Q: How does an antibody grip a surface where acidic and basic side chains crowd around small nonpolar patches, with helices lying beside a strand? That is the problem at this site on secoisolariciresinol dehydrogenase from Fabaceae.

The target is: MASVSAVSAFVKRLEGKVAIITGGASGLGAATARLFSKHGAKVVIADIQDDLGLSVAKDLESASYVHCDVTKEEDVENAVNTTVSKHGKLDIMLNNAGISDKIKTSILDKTTTSLILRE

The starting Fv is: VH: EVQLLESGGGLVQPGGSLRLSCAASGFSFDLYAMAWVRQAPGKGLEWVSRINDDGDSTHYADSVKGRFTISRDNSKNTLYLQMNSLRAEDTAVYYCAGISPRGVTYPDDNVRGPLDHWGQGTLVTVSS VL: DIQMTQSPSSLSASVGDRVTITCRASQSIDSYLAWYQQKPGKAPKLLIYKASSLQTGVPSRFSGSGSGTEFSLTISGLQPDDFATYYCQQYDSDPWTFGQGTKVEIK

The predicted pose of the binder on its target:
């Protein structure tokens, strides 16, 4: 378990950040989305469970939802492009739903923004 | 299992009024933006209006502004279109449709999205 | 208003043919373009969104391409079920506008 000081420092750095959370409609993804939003991040929930994802996004301030099947490169690319179009940037992408290494490499090759991929 | 069922169409004289309803089922209606699209007999599709999930953001085609009002009652899972000052050119089949979160982030400030579910339509005829 | 111009207005083709319908926007709509299929007496059905993304349940013989002002819908291996009128639609800005439609008929 990370120390309370390390978690507090990470969370303070979330203010104004733009994050995509794959698998964000339920489970750990939804919990992470709520935590990030609580600490001032703009969160985009990327999932295939539309009703659940829309519900989580509606519960949170500055959150939104995009339909994204992480097994499809075009869906992941759309999630990134739409997020950048809406917010002007993308700072964090949490790979909670398991985007493949091939898709991650393709996205990084095509983006000009700073991006942190987390699992 | 998603179903949209329009009602309230009929024959009305120019200058008259009609209220269209669209009953929604099979999905969480209060999470989705909605639209009305019309099609004059033998003609193409024309977007009429759209409304966000909470009902506080509405958009209209220029041809209907000031005459039509889109609204929704999320407790009844129902979308409405109040049509006033009807004209012959308003004669059309009126469809309600769901605005999809696919290809956009939802909610969108401009309530944008493709129309992924459509009702069967209800005919409005404006004739003297 | 953004005008959407479809070409051709109608076409005749045989089962198995590859057909392409084009749609031109009078100004850039980025990729905020959808394609719909409509059969007589029925509501439209969404085929393609965001210019090139295939809607769930739509056969893979349908594909879309383009961005900015020039877009196309391609049906590879036309089937009897594909007889319909096809509409493009921009949802970038108000008012949302549709193309005039392209009627696809079988020979």
């Amino acid at each position: 378990m990370a120390s309370v000081s390390a978690v507090s420092a990470f969370v303070k750095r979330l203010e104004g950040k733009v994050a995509i959370i794959t698998g964000g409609a339920s489970g750990l993804g939804a919990a992470t989305a709520r935590l990030f939003s609580k600490h001032g991040a703009k969160v985009v929930i990327a999932d295939i469970q539309d009703d659940l994802g829309l519900s989580v996004a509606k519960d949170l301030e500055s959150a939104s939802y995009v339909h994204c099947d992480v097994t499809k490169e075009e869906d992941v690319e759309n999630a990134v492009n739409t997020t950048v179009s809406k917010h002007g940037k993308l700072d964090i992408m949490l790979n909670n739903a398991g985007i493949s290494d091939k898709i991650k490499t393709s996205i990084l090759d095509k983006t000009t923004t700073s991006l942190i991929l987390r699992e | 299992e998603v179903q949209l069922l329009e009602s309230g169409g009929g024959l009305v004289q120019p200058g008259g009024s009609l209220r269209l309803s669209c009953a929604a089922s099979g999905f969480s209606f209060d999470l989705y933006a909605m639209a009305w699209v019309r099609q004059a007999p033998g003609k193409g599709l024309e977007w009429v209006s759209r409304i966000n999930d909470d009902g506080d953001s509405t958009h209209y085609a220029d041809s209907v502004k000031g005459r039509f009002t889109i609204s929704r009652d999320n407790s009844k899972n129902t979308l409405y279109l109040q049509m006033n000052s009807l004209r012959a050119e308003d004669t059309a089949v009126y469809y309600c449709a769901g605005i999809s979160p696919r290809g956009v982030t939802y909610p969108d400030d401009n309530v944008r999205g493709p129309l992924d579910h459509w009702g069967q339509g209800t005919l409005v005829t404006v004739s003297s | 208003d953004i005008q959407m111009t479809q070409s051709p207005s109608s076409l005749s083709a045989s089962v198995g043919d590859r057909v392409t319908i084009t749609c031109r926007a009078s100004q850039s709509i980025d990729s905020y373009l959808a394609w719909y299929q409509q059969k007589p007496g029925k509501a439209p059905k969404l085929l393609i969104y965001k210019a090139s993304s295939l809607q769930t349940g739509v056969p893979s013989r349908f594909s879309g391409s383009g961005s900015g002002t020039e877009f196309s819908l391609t049906i590879s291996g036309l089937q009897p079920d594909d007889f319909a009128t096809y509409y493009c639609q921009q949802y970038d800005s108000d008012p949302w506008t549709f193309g005039q439609g392209t009627k696809v008929e079988i020979k």

A: It must satisfy polar groups while covering the nonpolar surface between them. All structures and binding outcomes here are computed predictions, not laboratory measurements. Numbering is sequential along each chain; binder residues carry VH or VL, and all others are the target's.

Q: The first trial makes VH P101V and T105E. The proline rests against D50 and Y65, while the threonine contacts T82 and hydrogen-bonds to K86. What happens?

A: The modelled interface improves greatly, and both replacements enter the current lead. Valine adds contact with L54. Glutamate lies against V44, S64 and K86 and hydrogen-bonds to S64 and H87, while VH R102 gains a salt bridge to D50. Fuller coverage probably helps, though neither replacement can be credited alone.

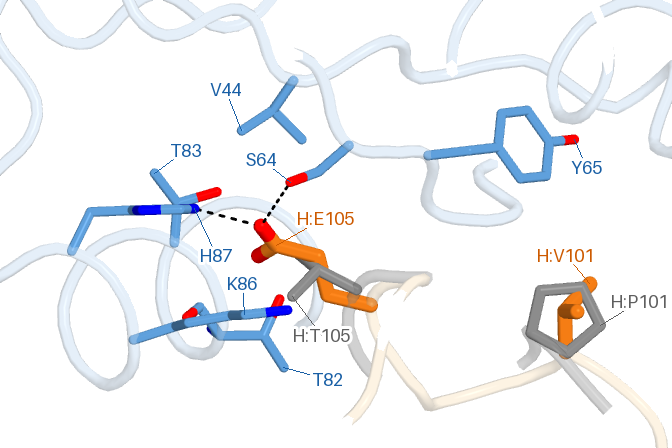
VH T105E and P101V are shown near V44, S64, Y65 and K86, with old side chains gray, new ones orange and target residues blue. Throughout, dashed lines are the polar contacts of just the one model drawn; only those that persist from model to model count as bonds in the text.

Q: What if VH V101A and E105T shorten those two new side chains?

A: The result is far inferior by the score. Alanine keeps L54 and Y65 but loses D50, and threonine only grazes Y65, T82 and K86. Both seem to lack reach.

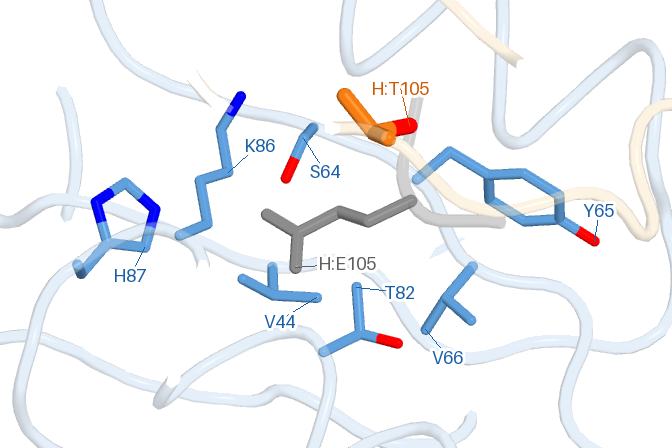
VH E105T is shown among V44, S64, T82 and K86.

Q: VH D54 forms a salt bridge with K58, and VH G103 brushes N78. How do VH D54E and G103R fare?

A: The modelled interface deteriorates sharply. No reliable pose emerges, so contacts cannot explain why. The loop may need glycine's flexibility, but the longer acid could also be responsible.

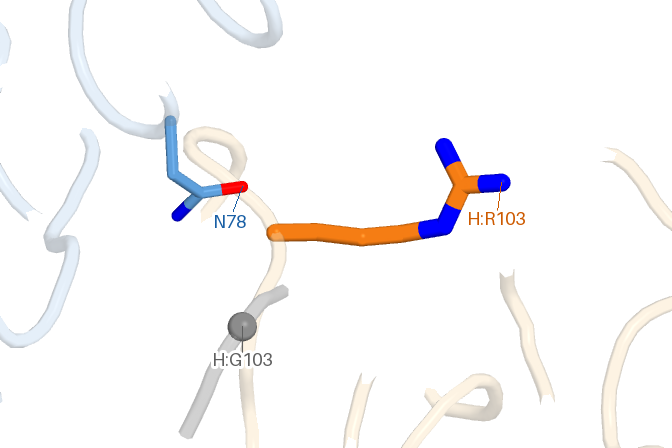
VH G103R is shown near N78, with the variant laid onto the earlier pose.

Q: Consider VH E105Y and P107D. The glutamate spans V44, S64, K86 and H87; the proline touches S64 and hydrogen-bonds through its backbone to K86.

A: That pair is inferior by the score. Aspartate makes a salt bridge with K86, but tyrosine merely skims S85, and VH Y106 leaves K58. The new charge pair apparently cannot repay the lost packing.

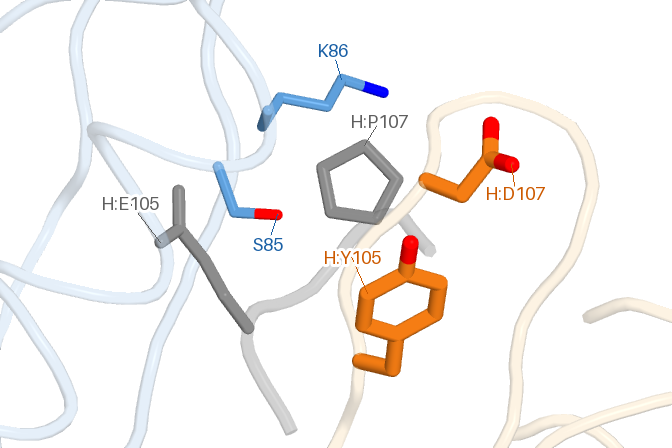
VH E105Y and P107D are shown with S85 and K86, with the old binder laid onto the new pose.

Q: VH Y106 lies against L54 and K58 and pairs backbone to backbone with Y65, while VL S53 grazes E74. What follows from VH Y106F with VL S53V?

A: A large deterioration of the modelled interface. Phenylalanine only brushes T82, and valine finds no stable contact. VH V101 also loses Y65, and VH R102 its hydrogen bond to H67. Removing the hydroxyl may unsettle the loop, although the VL replacement could contribute.

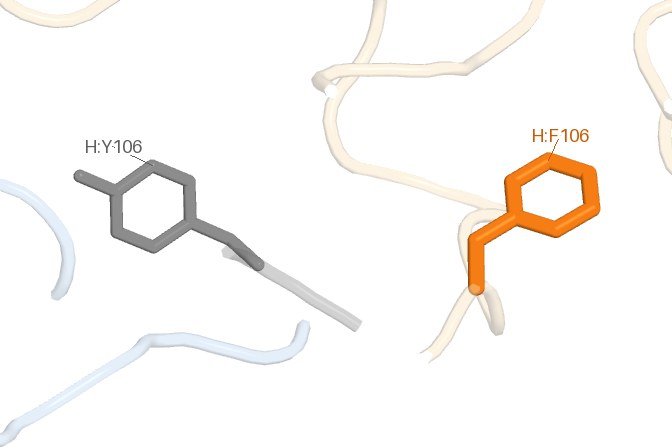
VH Y106F is shown with the old binder laid onto the new pose and no target residue close enough to draw.

Q: And VH L31H with G103N? The leucine covers D51 and L54, and the glycine sits lightly against N78.

A: By the score, this is far inferior to the current lead. The pose is too uncertain to offer an explanation, though losing either nonpolar cover or glycine's freedom is plausible.

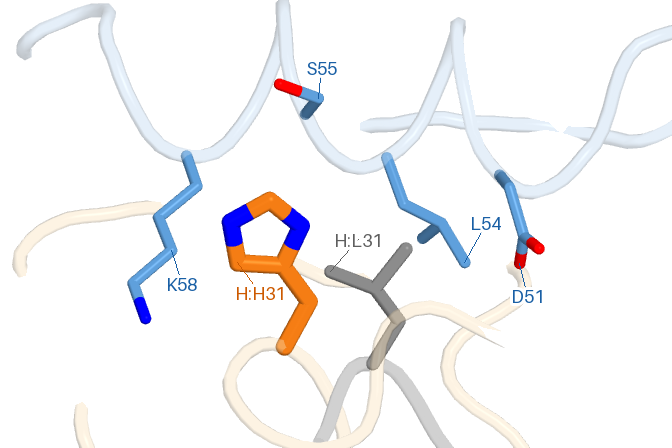
VH L31H is shown near D51, L54, S55 and K58.

Q: VH Y106P and P107Y exchange the tyrosine paired with Y65 and the proline beside S64 and K86. Does their order matter?

A: The modelled interface deteriorates. VH Y107 takes over the L54 contact and the backbone pairing, and VH P106 settles against V44, T82 and K86. VH E105 loses V44 and S64. The loop seems to slip by one residue, at a cost that new polar contacts to N78 and K86 do not offset.

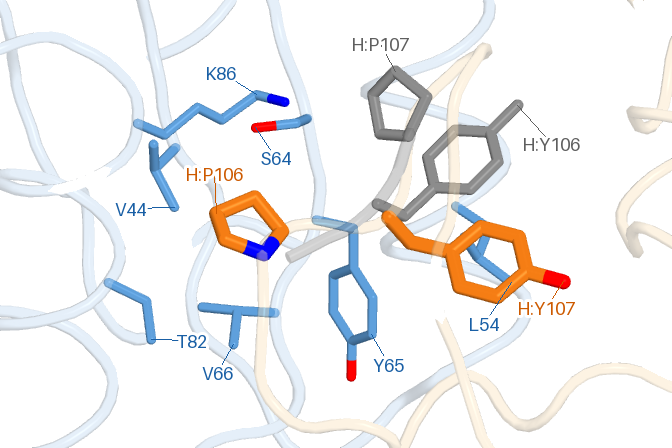
VH Y106P and P107Y are shown with V44, L54, Y65, T82 and K86.

Q: What about VH E105T with P107D, changing two residues that both touch S64 and K86?

A: This variant is far inferior by the score. Threonine holds no steady contact, and aspartate now hardly reaches K86. Its earlier salt bridge therefore seems to depend on the residue at VH 105.

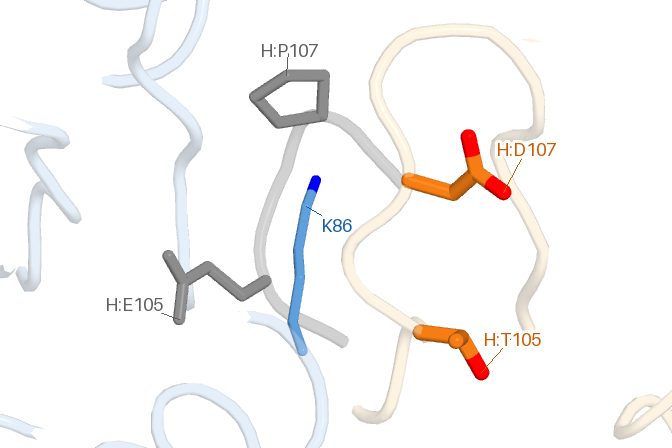
VH E105T and P107D are shown near K86, with the old binder laid onto the new pose.

Q: VH V101E and Y106W alter two residues that share L54 and Y65. How does that trial go?

A: The modelled interface deteriorates greatly, leaving no dependable pose to interpret. An acid near D50 might be repelled, or tryptophan might be too bulky, but both are guesses.

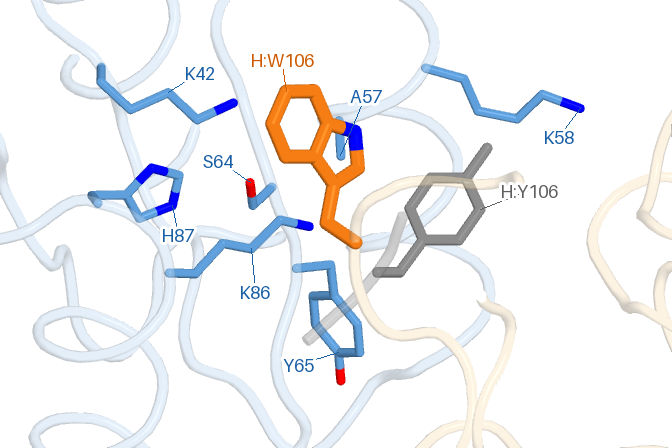
VH Y106W is shown near A57, K58, S64 and Y65, with the variant laid onto the earlier pose.

Q: VH L31R and V104E put charges where leucine meets D51 and L54 and valine skims Y65 and V66. With what result?

A: One far inferior by the score. Arginine touches L54 and hydrogen-bonds to S55, but brings its positive charge close to K58, which VH Y106 no longer contacts. Glutamate stays as peripheral as valine. Repulsion from K58 is a likely contributor.

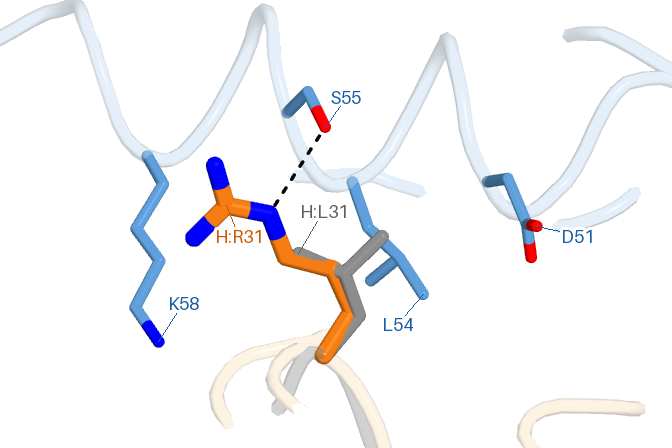
VH L31R is shown with D51, L54, S55 and K58.

Q: VH G103 and V104 only brush the target, at N78 and at Y65 and V66. What do VH G103D and V104R do?

A: They make the modelled interface deteriorate sharply. Aspartate grazes N78 and T82, arginine grazes Y65, and VH V101 loses its contact with Y65. These positions may matter by shaping the loop for their neighbours.

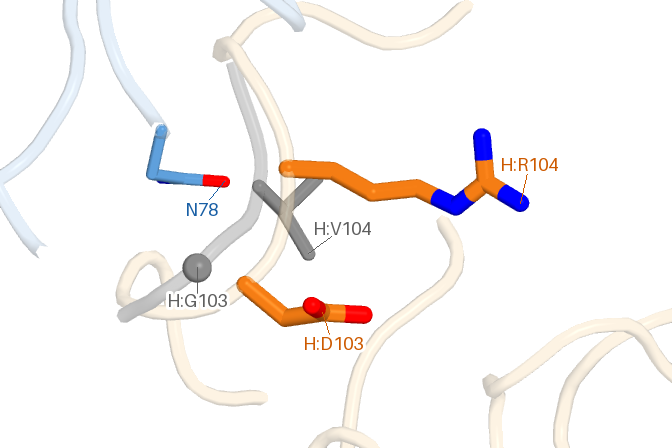
VH V104R and G103D are shown near N78.

Q: Suppose VH E105K reverses the charge beside S64 and K86, while VL S53Y enlarges the serine skirting E74.

A: The design is inferior by the score. Tyrosine does lie against E74, but lysine finds no lasting partner, perhaps repelled by K86. VH Y106 also comes away from L54 and K58.

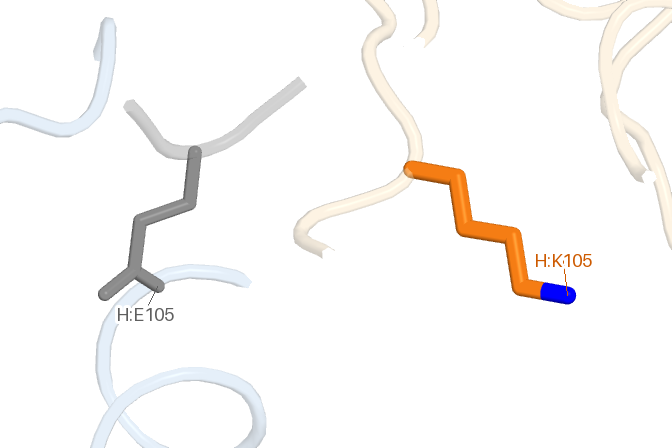
VH E105K is shown with the old binder laid onto the new pose and no target residue close enough to draw.

Q: VH S28 hydrogen-bonds to D51, and VH E105 to S64 and H87. How do VH S28N and E105L compare?

A: They are superior by the score, and both join the current lead. Asparagine keeps the D51 hydrogen bond and adds packing there. Leucine gives up glutamate's hydrogen bonds but retains V44, S64 and K86 and adds V66 and T82. This patch may value nonpolar fit above polar bonding, though the two replacements are not separated.

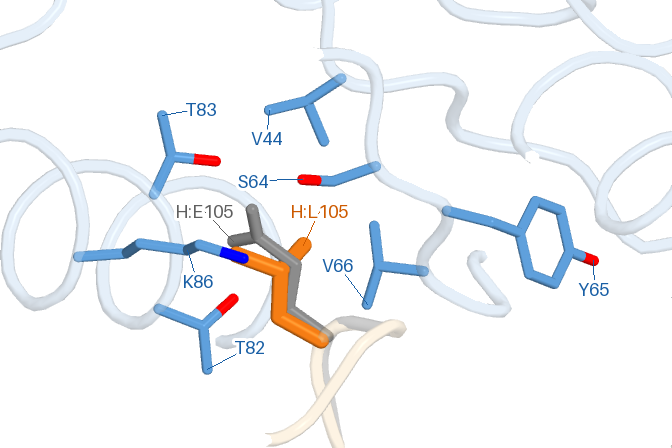
VH E105L is shown among V44, S64, V66, T82 and K86.

Q: VH Y32 hydrogen-bonds to D51 and covers L54; VH R102 forms a salt bridge with D50 and hydrogen-bonds to H67. What of VH Y32G with R102K?

A: The modelled interface deteriorates greatly. Glycine has no stable contact, and lysine only rests against H67, with neither polar link. Losing the aromatic ring and arginine's broad hydrogen-bonding group could each be costly.

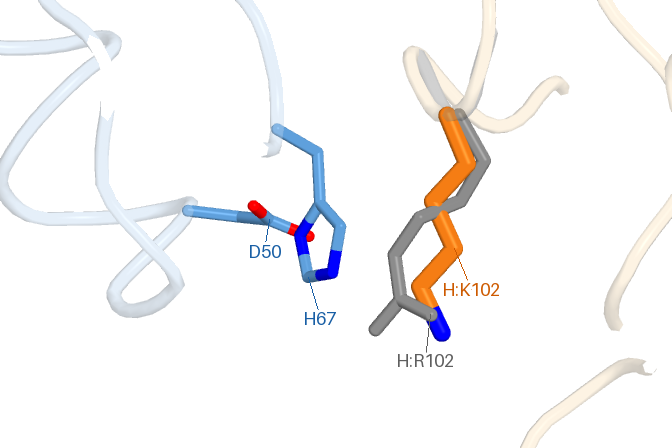
VH R102K is shown with D50 and H67.

Q: Which design is best overall?

A: The one carrying VH S28N, P101V and T105L. It is far superior to the start by the score, and its interface is confidently predicted.

Its sequence is: VH: EVQLLESGGGLVQPGGSLRLSCAASGFNFDLYAMAWVRQAPGKGLEWVSRINDDGDSTHYADSVKGRFTISRDNSKNTLYLQMNSLRAEDTAVYYCAGISVRGVLYPDDNVRGPLDHWGQGTLVTVSS VL: DIQMTQSPSSLSASVGDRVTITCRASQSIDSYLAWYQQKPGKAPKLLIYKASSLQTGVPSRFSGSGSGTEFSLTISGLQPDDFATYYCQQYDSDPWTFGQGTKVEIK

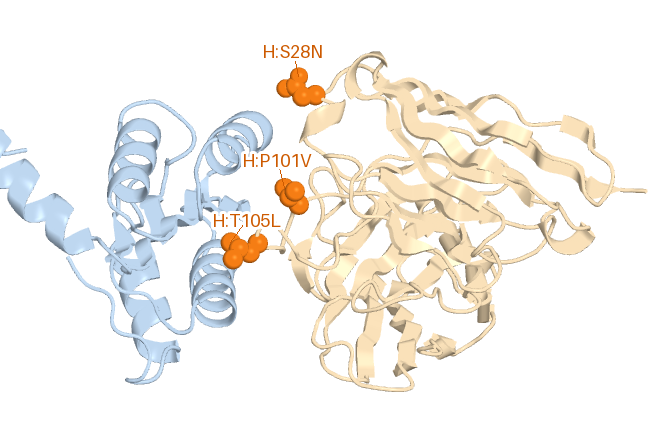
The whole final complex is shown with the target pale blue, the binder pale orange and side chains that differ from the start as orange spheres.

Q: What does this target want from a binder?

A: The predictions favor a VH CDR3 loop that pairs with the strand at Y65 and packs around it. That means valine at VH 101, tyrosine then proline at VH 106 and 107, and a medium-sized side chain such as leucine at VH 105, reaching V44 and S64. VH L31 and Y32 cover L54. Polar partners surround this core: VH N28 and Y32 for D51, VH R102 for D50 and H67, VH D53 and D54 for K58, and VL K50 for N78.

Since the replacements come in pairs, individual blame is uncertain. Still, the predictions disfavor positive charge beside K58 or K86, threonine or tyrosine at VH 105, and replacing VH G103 or Y106.